User: My target is CIN4, a GTP-binding protein from Saccharomyces cerevisiae. What is its binding site like?

Target sequence: MGLLSIIRKQKLRDKEIRCLILGLDNSGKSTIVNKLLPKDEQNNDGIMPTVGFQIHSLMIKDVTISLWDIGGQRTLRPFWDNYFDKTQAMIWCIDVSLSMRFDETLQELKELINRDENRIGYECAVIVVLNKIDLVEDKSELHRRCLLVESELKCLFKPDIRIELVKCSGVTGEGIDNLRDRLVESCHFTQ

Starting minibinder: MSRRRNKKYRLEIYRSKDGKSIRSPEEGELIKSVDFSKGYSLEEVIQVMFNYGEELSEKSSDNYLFIIREL

In silico complex, binder last:
């Protein structure tokens, strides 16, 4: 087995990533997940009983993504940090139509990062999805809210942390291709 | 008295039949069902659920649905 074979095995392993998708309840996380699925699989009819989570196996540009869709209910939040050891990317969903919840969602994100301060934003890429942009009709107000969140993120975290922001609508599909690109790029995050 | 002792839980794990994501039990094949005796807290059952998720994820790149039912 030669050096080229070893390099190929490493590249194949580097093309398989685990991604967590997290966020407060009602952040529109499920609509983002739905839009990340192949179009023939897209459907919004699922009903979860008391407690549950899903693992989705996605193929995007030859990268296999194991997407862990963990509920945002308070009972599940203590378990979020158990999985970052093998996670290459974390998607954090924020509902930009509910600016009154910005402090809550940013505080939860800060607490999560602080529990694992040497991984999240360093070895584990952070992708903040600014969701439901279709519900903010005034584009100047939408821009102001997105800048506010970006400014708060810069104030809350160390300057060397890597955070990508993506504006999305899980309803219209706007921004989803950009999100796919950020996910694929996260397989190179540790360099 | 803790309320967690008044409830019993069942963990069900479903795997995709056709390689597509599943959103309900009807879309998947049941591959494991675990009944927890009285006295297990929901937190303990959730930990077991995520441990199975980790184990399955290490063995295959497949689609799964995990459900905890209160019985």
């Amino acid at each position: 087995m030669g050096l080229l074979s070893i390099i190929r095995k490493q590249k194949l392993r580097d093309k398989e990533i685990r991604c967590l998708i997290l966020g407060l309840d009602n952040s529109g996380k499920s609509t983002i997940v739905n839009k990340l699925l192949p179009k023939d699989e897209q459907n919004n009819d699922g009903i979860m009983p008391t407690v549950g989570f899903q693992i989705h196996s996605l193929m995007i540009k030859d990268v296999t993504i194991s997407l862990w869709d963990i509920g945002g209910q308070r009972t599940l939040r203590p378990f979020w940090d158990n999985y970052f050891d093998k996670t290459q990317a974390m998607i954090w969903c924020i509902d930009v139509s509910l600016s009154m919840r910005f402090d809550e969602t940013l505080q939860e994100l800060k607490e999560l990062i602080n529990r694992d301060e040497n991984r999240i934003g360093y070895e584990c890429a952070v992708i903040v999805v600014l969701n439901k942009i279709d519900l903010v009709e005034d584009k100047s107000e939408l821009h102001r809210r997105c800048l506010l969140v970006e400014s708060e993120l810069k104030c809350l975290f160390k300057p060397d942390i890597r955070i990508e922001l993506v504006k999305c609508s899980g309803v219209t599909g706007e921004g989803i291709d950009n999100l796919r690109d950020r996910l694929v790029e996260s397989c190179h995050f540790t360099q | 008295m803790s309320r967690r002792r008044n409830k019993k839980y069942r963990l069900e794990i479903y795997r995709s039949k056709d390689g597509k994501s599943i959103r309900s039990p009807e879309e998947g094949e049941l591959i494991k069902s675990v009944d927890f005796s009285k006295g297990y807290s929901l937190e303990e059952v959730i930990q077991v659920m995520f441990n199975y998720g980790e184990e399955l994820s290490e063995k295959s790149s497949d689609n799964y649905l995990f459900i905890i039912r209160e019985l």

Expert: The site has an exposed strand, including Phe53 and Ile55, beside a hydrophobic patch with Leu76, Phe79 and Tyr83. Charged target residues such as Arg18 and Lys86 border it. Every verdict on binding here comes from a prediction, and the structures too are computed rather than measured.

User: Do the binder edits p.Lys59Glu, p.Leu65Met and p.Phe66Leu improve binding, or are they a liability?

Expert: They slightly improve predicted binding, making this variant the current lead. Binder Met65 still rests against target Gln54, and position 59 stays free. Leu66 keeps its backbone pairing with target Phe53 but loses Ile55, while binder Leu42 gains target Thr75. No single edit can be credited.

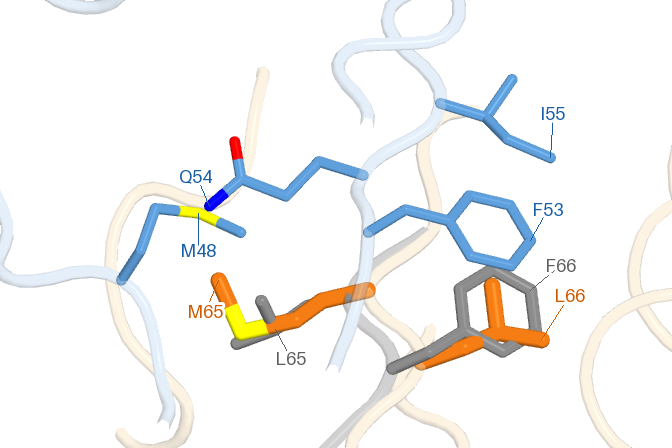
Edits p.Phe66Leu and p.Leu65Met near target Phe53, Gln54 and Ile55, with old side chains gray, new ones orange and target residues blue. Each close-up shows one of several predicted models, with close polar atoms joined by dashes; the text follows the consensus of the predictions, so the two can differ.

User: Say whether adding p.Arg23Ser, p.Tyr64Phe and p.Met65Leu raises binding.

Expert: It doesn't; predicted binding falls. Both strand edits preserve their contacts. Binder Ser23 forms new hydrogen bonds to the target backbone, but neighbouring Lys20 and Ser21 lose packing against target Glu41 and Leu37, so rearranging this loop may be costly.

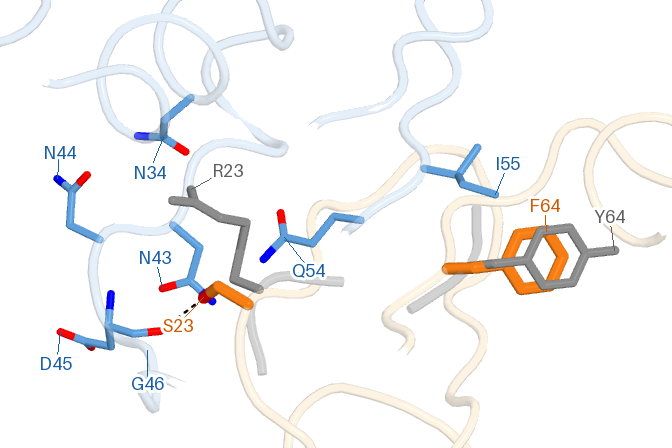
Edits p.Arg23Ser and p.Tyr64Phe near target Asp45 and Ile55.

User: Would ordering p.Asp18Asn, p.Leu42Ser and p.Met65Leu give me a better binder?

Expert: No, an equivalent one is predicted. Binder position 18 has no steady partner, and Leu65 still meets target Gln54. Ser42 gives up target Thr75, suggesting that contact is dispensable.

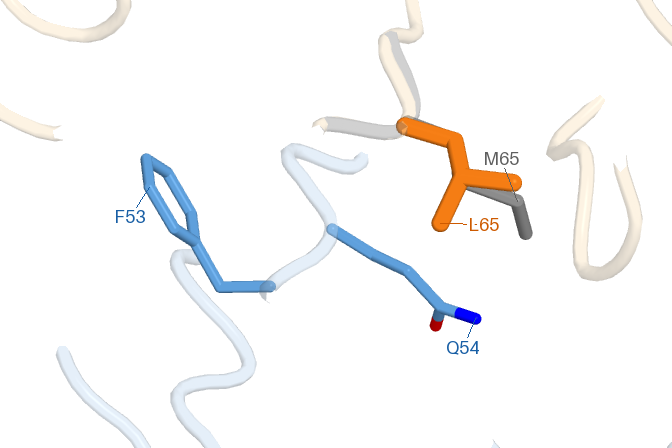
Edit p.Met65Leu near target Phe53 and Gln54.

User: Is the binder worse than the current lead after p.Leu42Gln, p.Ile46Tyr and p.Glu54Tyr?

Expert: No, modelled binding is about the same, in a shifted pose. Gln42 only grazes the target, and Tyr46 retains just target Thr75. Tyr54 trades salt bridges with target Arg18 and Lys86 for packing on both and a hydrogen bond to Lys86, which may compensate.

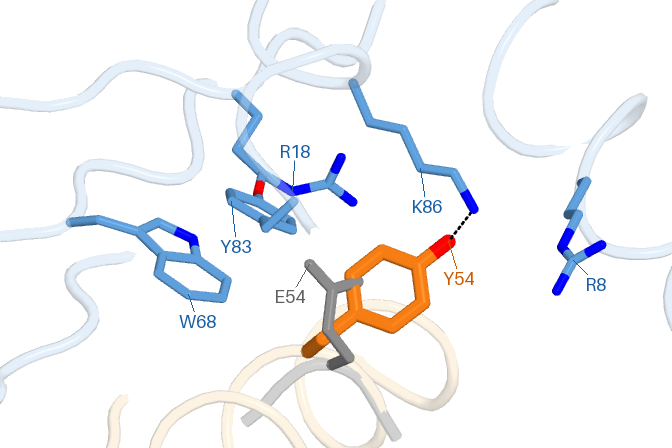
Edit p.Glu54Tyr near target Arg18, Tyr83 and Lys86.

User: Do p.Phe50Ala and p.Glu59Tyr help or hurt?

Expert: Neither; they are predicted to be neutral. Ala50 keeps only Tyr83 of the target's hydrophobic patch, while Tyr59 reaches target Ile7 and Arg8. New packing may offset the lost ring.

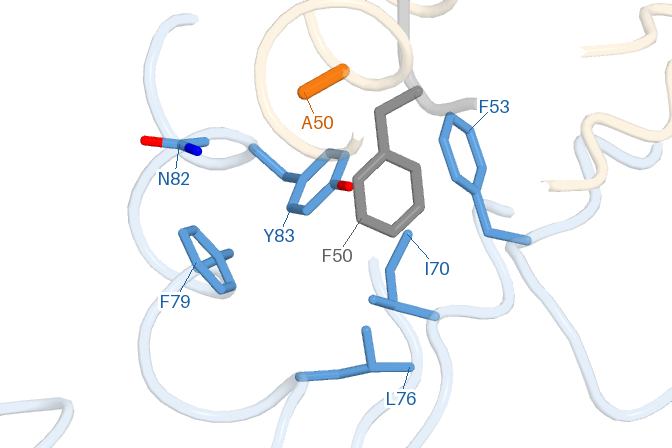
Edit p.Phe50Ala near target Phe53, Phe79 and Tyr83.

User: Say whether p.Lys20Phe, p.Glu27Ser and p.Met49Arg raise binding.

Expert: They don't; they lower predicted binding. Phe20 still touches target Glu41, and position 27 stays free. Arg49 keeps target Phe53 but loses Gly52, and binder Ile46 loses target Leu76. A charge may suit this hydrophobic surface poorly.

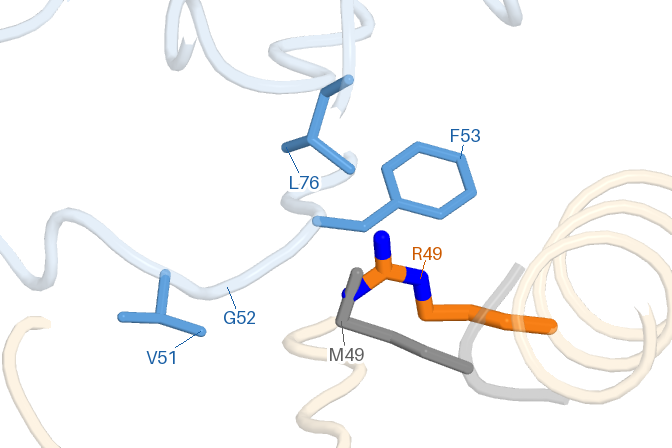
Edit p.Met49Arg near target Gly52, Phe53 and Leu76.

User: Would p.Gln47Trp with p.Glu54Met give me a better binder?

Expert: No, a worse one is expected. Trp47 packs against target Asn82 instead of hydrogen bonding to it. Met54 cannot form salt bridges with target Arg18 and Lys86, and binder Glu58 also loses its bridge. Leaving those charges unpaired is a plausible cause.

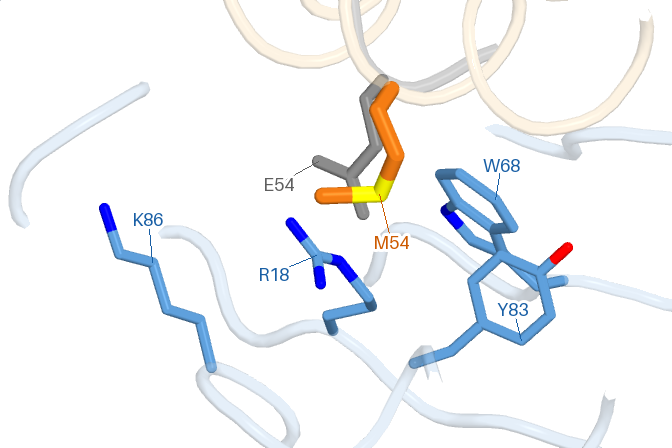
Edit p.Glu54Met near target Arg18, Trp68 and Lys86.

User: Is the binder worse after p.Ser21Leu, p.Gln47Glu and p.Glu54Val?

Expert: Yes, it is predicted to bind worse. Leu21 loses hydrogen bonds to target Glu41 and His56, and Glu47 loses the one to Asn82. Val54 lies against target Trp68 and Tyr83, but the bridges to Arg18 and Lys86 vanish again.

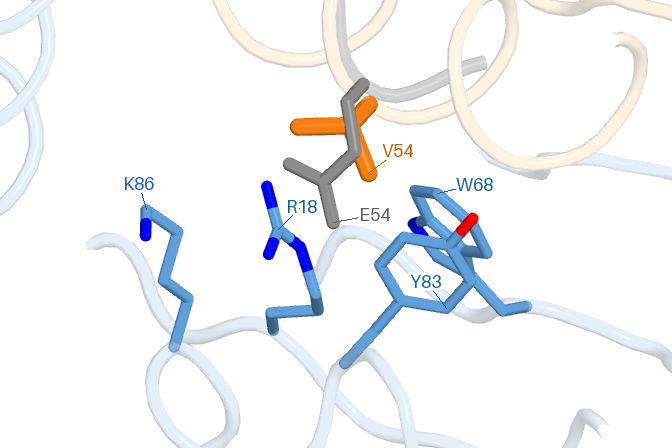
Edit p.Glu54Val near target Trp68, Tyr83 and Lys86.

User: Are p.Phe36Tyr, p.Gln47Lys and p.Tyr64Phe an improvement or a liability?

Expert: Neither; computed binding holds level. Tyr36 has no steady target partner, and Phe64 keeps its backbone pairing with target Ile55, which needs no hydroxyl. Lys47 drops the hydrogen bond to target Asn82, apparently at little cost.

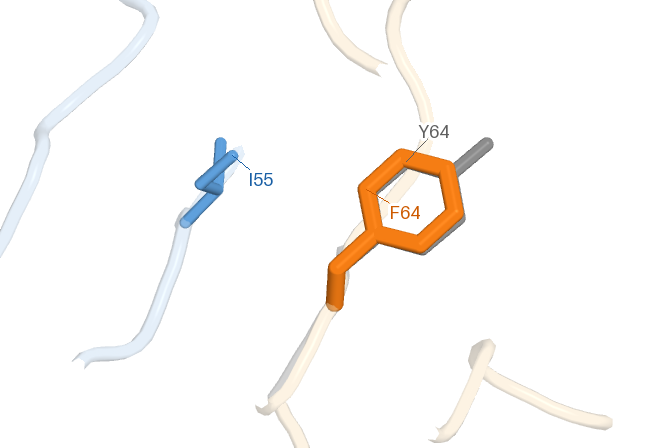
Edit p.Tyr64Phe beside target Ile55.

User: Say whether p.Ser24Lys, p.Glu43Asp and p.Glu58Asp raise binding.

Expert: They do, slightly, in the prediction, and this variant becomes the current lead. The shorter acids keep their partners, Asp43 on target Phe79 and Asp58 on target Lys86, while Lys24 has no steady contact. The contacts don't explain the gain.

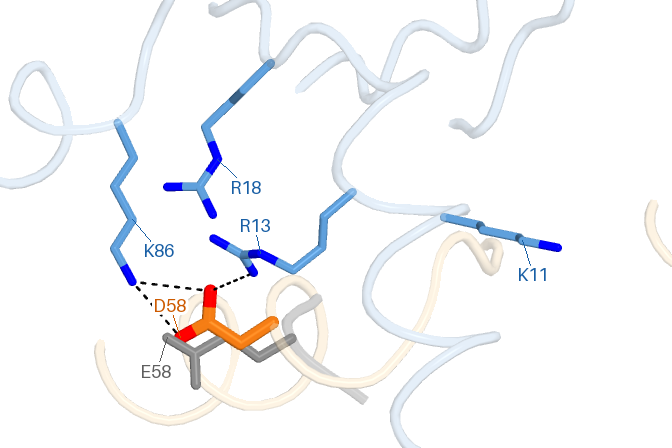
Edit p.Glu58Asp near target Arg18 and Lys86.

User: Would ordering p.Leu56Ala and p.Ser61His get me a better binder?

Expert: No, a comparable one is predicted. Position 56 stays off the target. His61 preserves the hydrogen bond to target Glu16 and adds packing there, but loses the backbone bond to target Ser57.

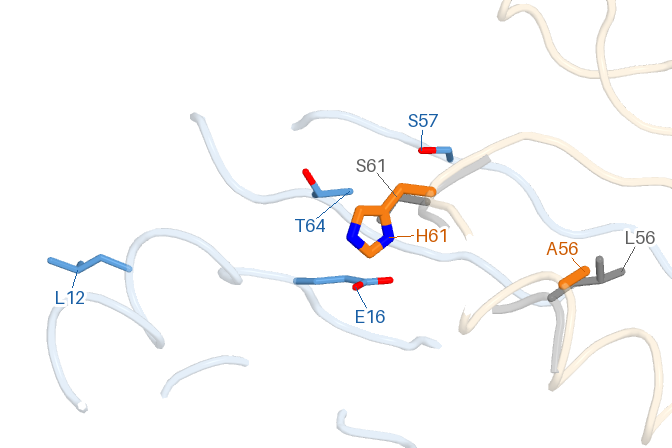
Edits p.Ser61His and p.Leu56Ala with target Glu16 and Ser57.

User: Is the binder worse after p.Met49Val, p.Glu54Gln and p.Glu59Trp?

Expert: Yes, predicted binding is far worse. Gln54 makes hydrogen bonds but no salt bridges, Val49 loses target Gly52, and binder Phe50 leaves target Phe53. Trp59 reaches target Leu4, Ile7 and Gln10, which seemingly cannot repay those central losses.

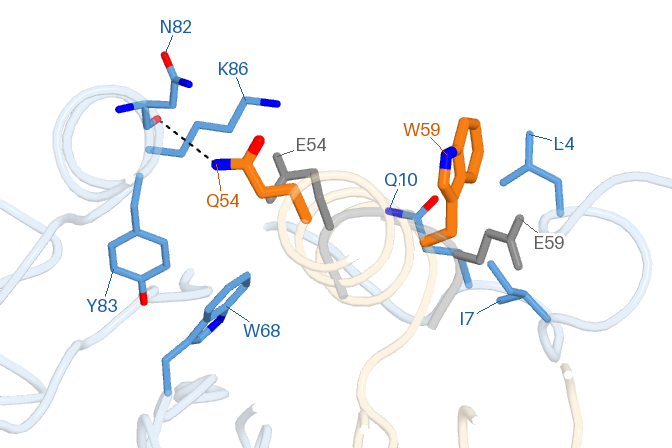
Edits p.Glu54Gln and p.Glu59Trp near target Leu4, Ile7, Trp68 and Lys86.

User: Do p.Gln47Glu, p.Asn51His and p.Ser61Lys improve binding or impair it?

Expert: Neither; the predicted effect is neutral. Lys61 forms a salt bridge with target Glu16 and His51 a backbone hydrogen bond with target Tyr83, while Glu47 loses target Asn82. New polar contacts may gain little because they compete with water.

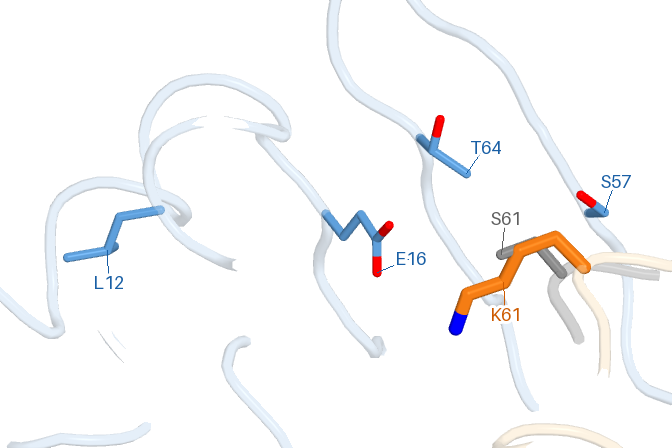
Edit p.Ser61Lys near target Glu16 and Ser57.

User: Say whether p.Arg4Asp with p.Ile22Val raises binding.

Expert: It does, by prediction, so this variant is now the current lead. Position 4 has no steady contact, and Val22 only brushes target Gln54, as isoleucine did. Binder Lys24 gains a salt bridge with target Asp45, so the benefit may be indirect.

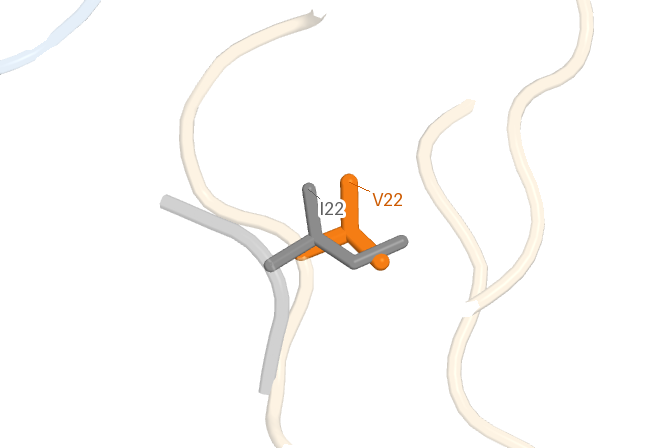
Edit p.Ile22Val, with no target residue close enough to draw.

User: Would p.Lys24Asn, p.Ile46Met and p.Gly53Leu give me a better binder?

Expert: No, a far worse one is predicted, with no reliable placement on the target. Previously, Lys24 paired with target Asp45, Ile46 sat against target Val51, Leu76 and Phe79, and binder Gly53 skimmed target Phe53 and Trp68. Leucine might crowd those rings, but that is conjecture.

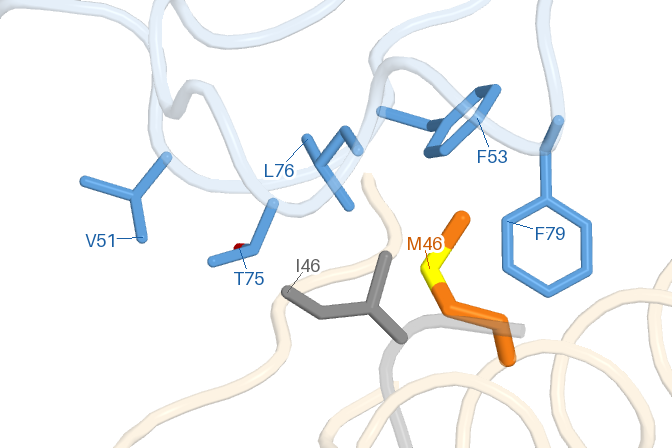
Edit p.Ile46Met with target Val51, Leu76 and Phe79.

User: Is the binder worse after p.Ser21His and p.Asp43Met?

Expert: Yes, modelled binding is slightly worse. His21 keeps serine's contacts and adds target Pro38, while Met43 adds target Pro78. Binder Gln47 and Ser61 lose hydrogen bonds, but the contacts offer no clear cause.

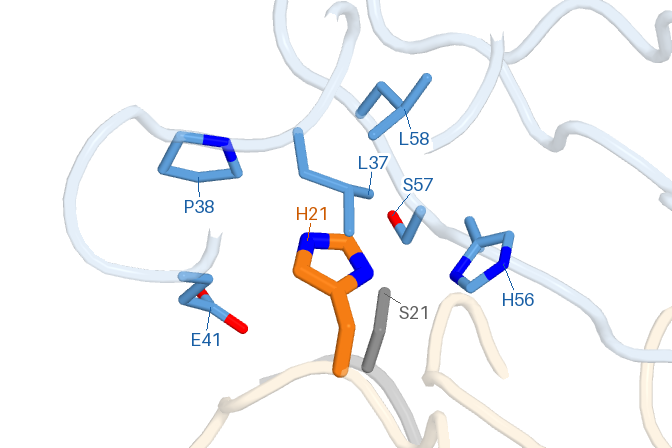
Edit p.Ser21His near target Leu37, Pro38, Glu41 and His56.

User: Do p.Gln47Ser, p.Asp58Gln and p.Asp62Gln improve binding, or are they a liability?

Expert: They are a predicted liability. Ser47 loses target Asn82, and position 62 remains marginal. Gln58 exchanges its salt bridge with target Lys86 for a backbone hydrogen bond to Arg13. Since other variants tolerate losing Asn82, the missing bridge seems the likelier cause.

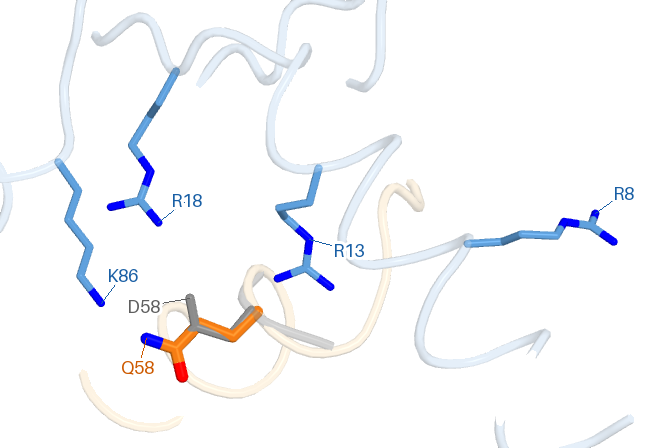
Edit p.Asp58Gln near target Arg13 and Lys86.

User: Say whether p.Gln47Lys, p.Gly53Ala and p.Leu66Phe raise binding.

Expert: They don't; predicted binding is flat. Lys47 swaps target Asn82 for Phe79, and Phe66 regains target Ile55. Binder Ala53 fits against target Phe53 and Trp68, but binder Ser57 loses target Arg18 and Trp68, perhaps cancelling the gains.

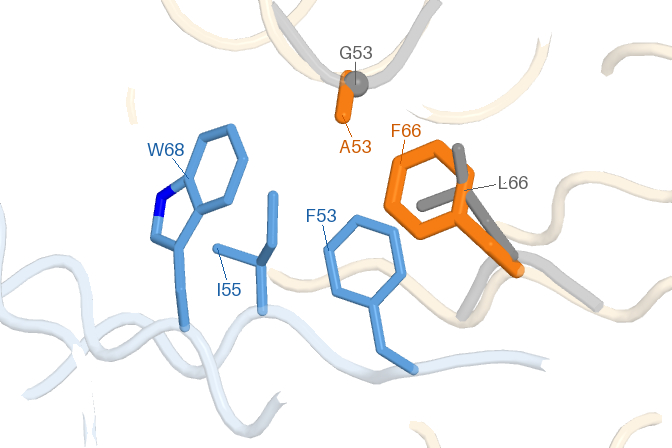
Edits p.Leu66Phe and p.Gly53Ala near target Phe53, Ile55 and Trp68.

User: Would ordering p.Phe36Tyr, p.Asn51Asp and p.Ser61His give me a better binder?

Expert: No, an equivalent one is expected. Tyr36 stays off the target, Asp51 still bonds to target Tyr83, now through backbone, and His61 retains target Glu16 and Ser57. Binder Lys20 gains a salt bridge as Lys24 loses one.

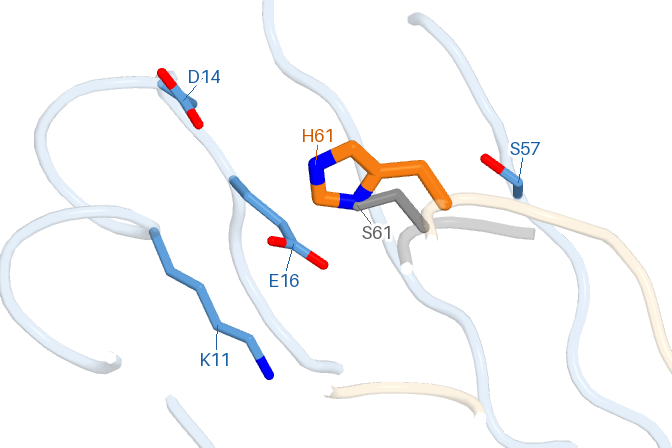
Edit p.Ser61His near target Glu16 and Ser57.

User: Which design is best overall?

Expert: The current lead, carrying p.Arg4Asp, p.Ile22Val, p.Ser24Lys, p.Glu43Asp, p.Glu58Asp, p.Lys59Glu, p.Leu65Met and p.Phe66Leu. It is predicted to bind far better than the start, with a confidently modelled interface.

Final sequence: MSRDRNKKYRLEIYRSKDGKSVRKPEEGELIKSVDFSKGYSLDEVIQVMFNYGEELSDESSDNYMLIIREL

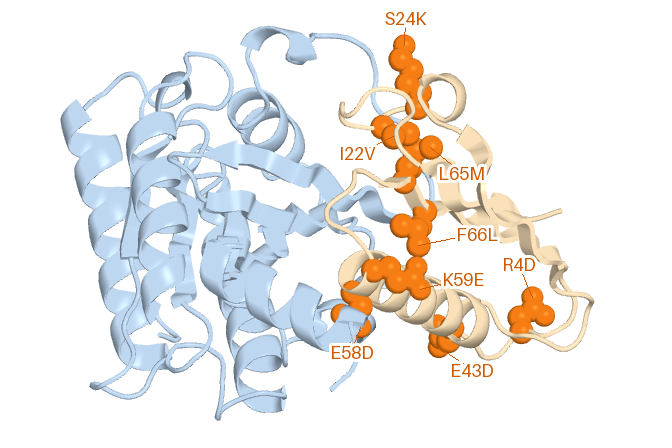
The final complex, with the target pale blue, the binder pale orange and side chains that differ from the start as orange spheres.

User: What does this target want from a binder?

Expert: The predictions favor a binder strand whose positions 64, 66 and 68 pair through their backbones with target Ile55, Phe53 and Val51. Alongside it, hydrophobic helix residues at 46, 49 and 50 cover the patch around target Phe53 and Phe79, with glycine or alanine at binder position 53. Acids at 54 and 58 meet target Arg18 and Lys86, although a variant with Tyr54, which still bonds to Lys86, holds level. In the binder loop, Ser21 and Arg23 supply hydrogen bonds and Lys24 a salt bridge. Positions 47 and 61 are more permissive.

Because the edits come in groups, the cautions are inferences: avoid losing the partners of target Lys86, putting a charge at binder position 49 or bulk at 53, and disrupting the loop contacts around 21 and 23.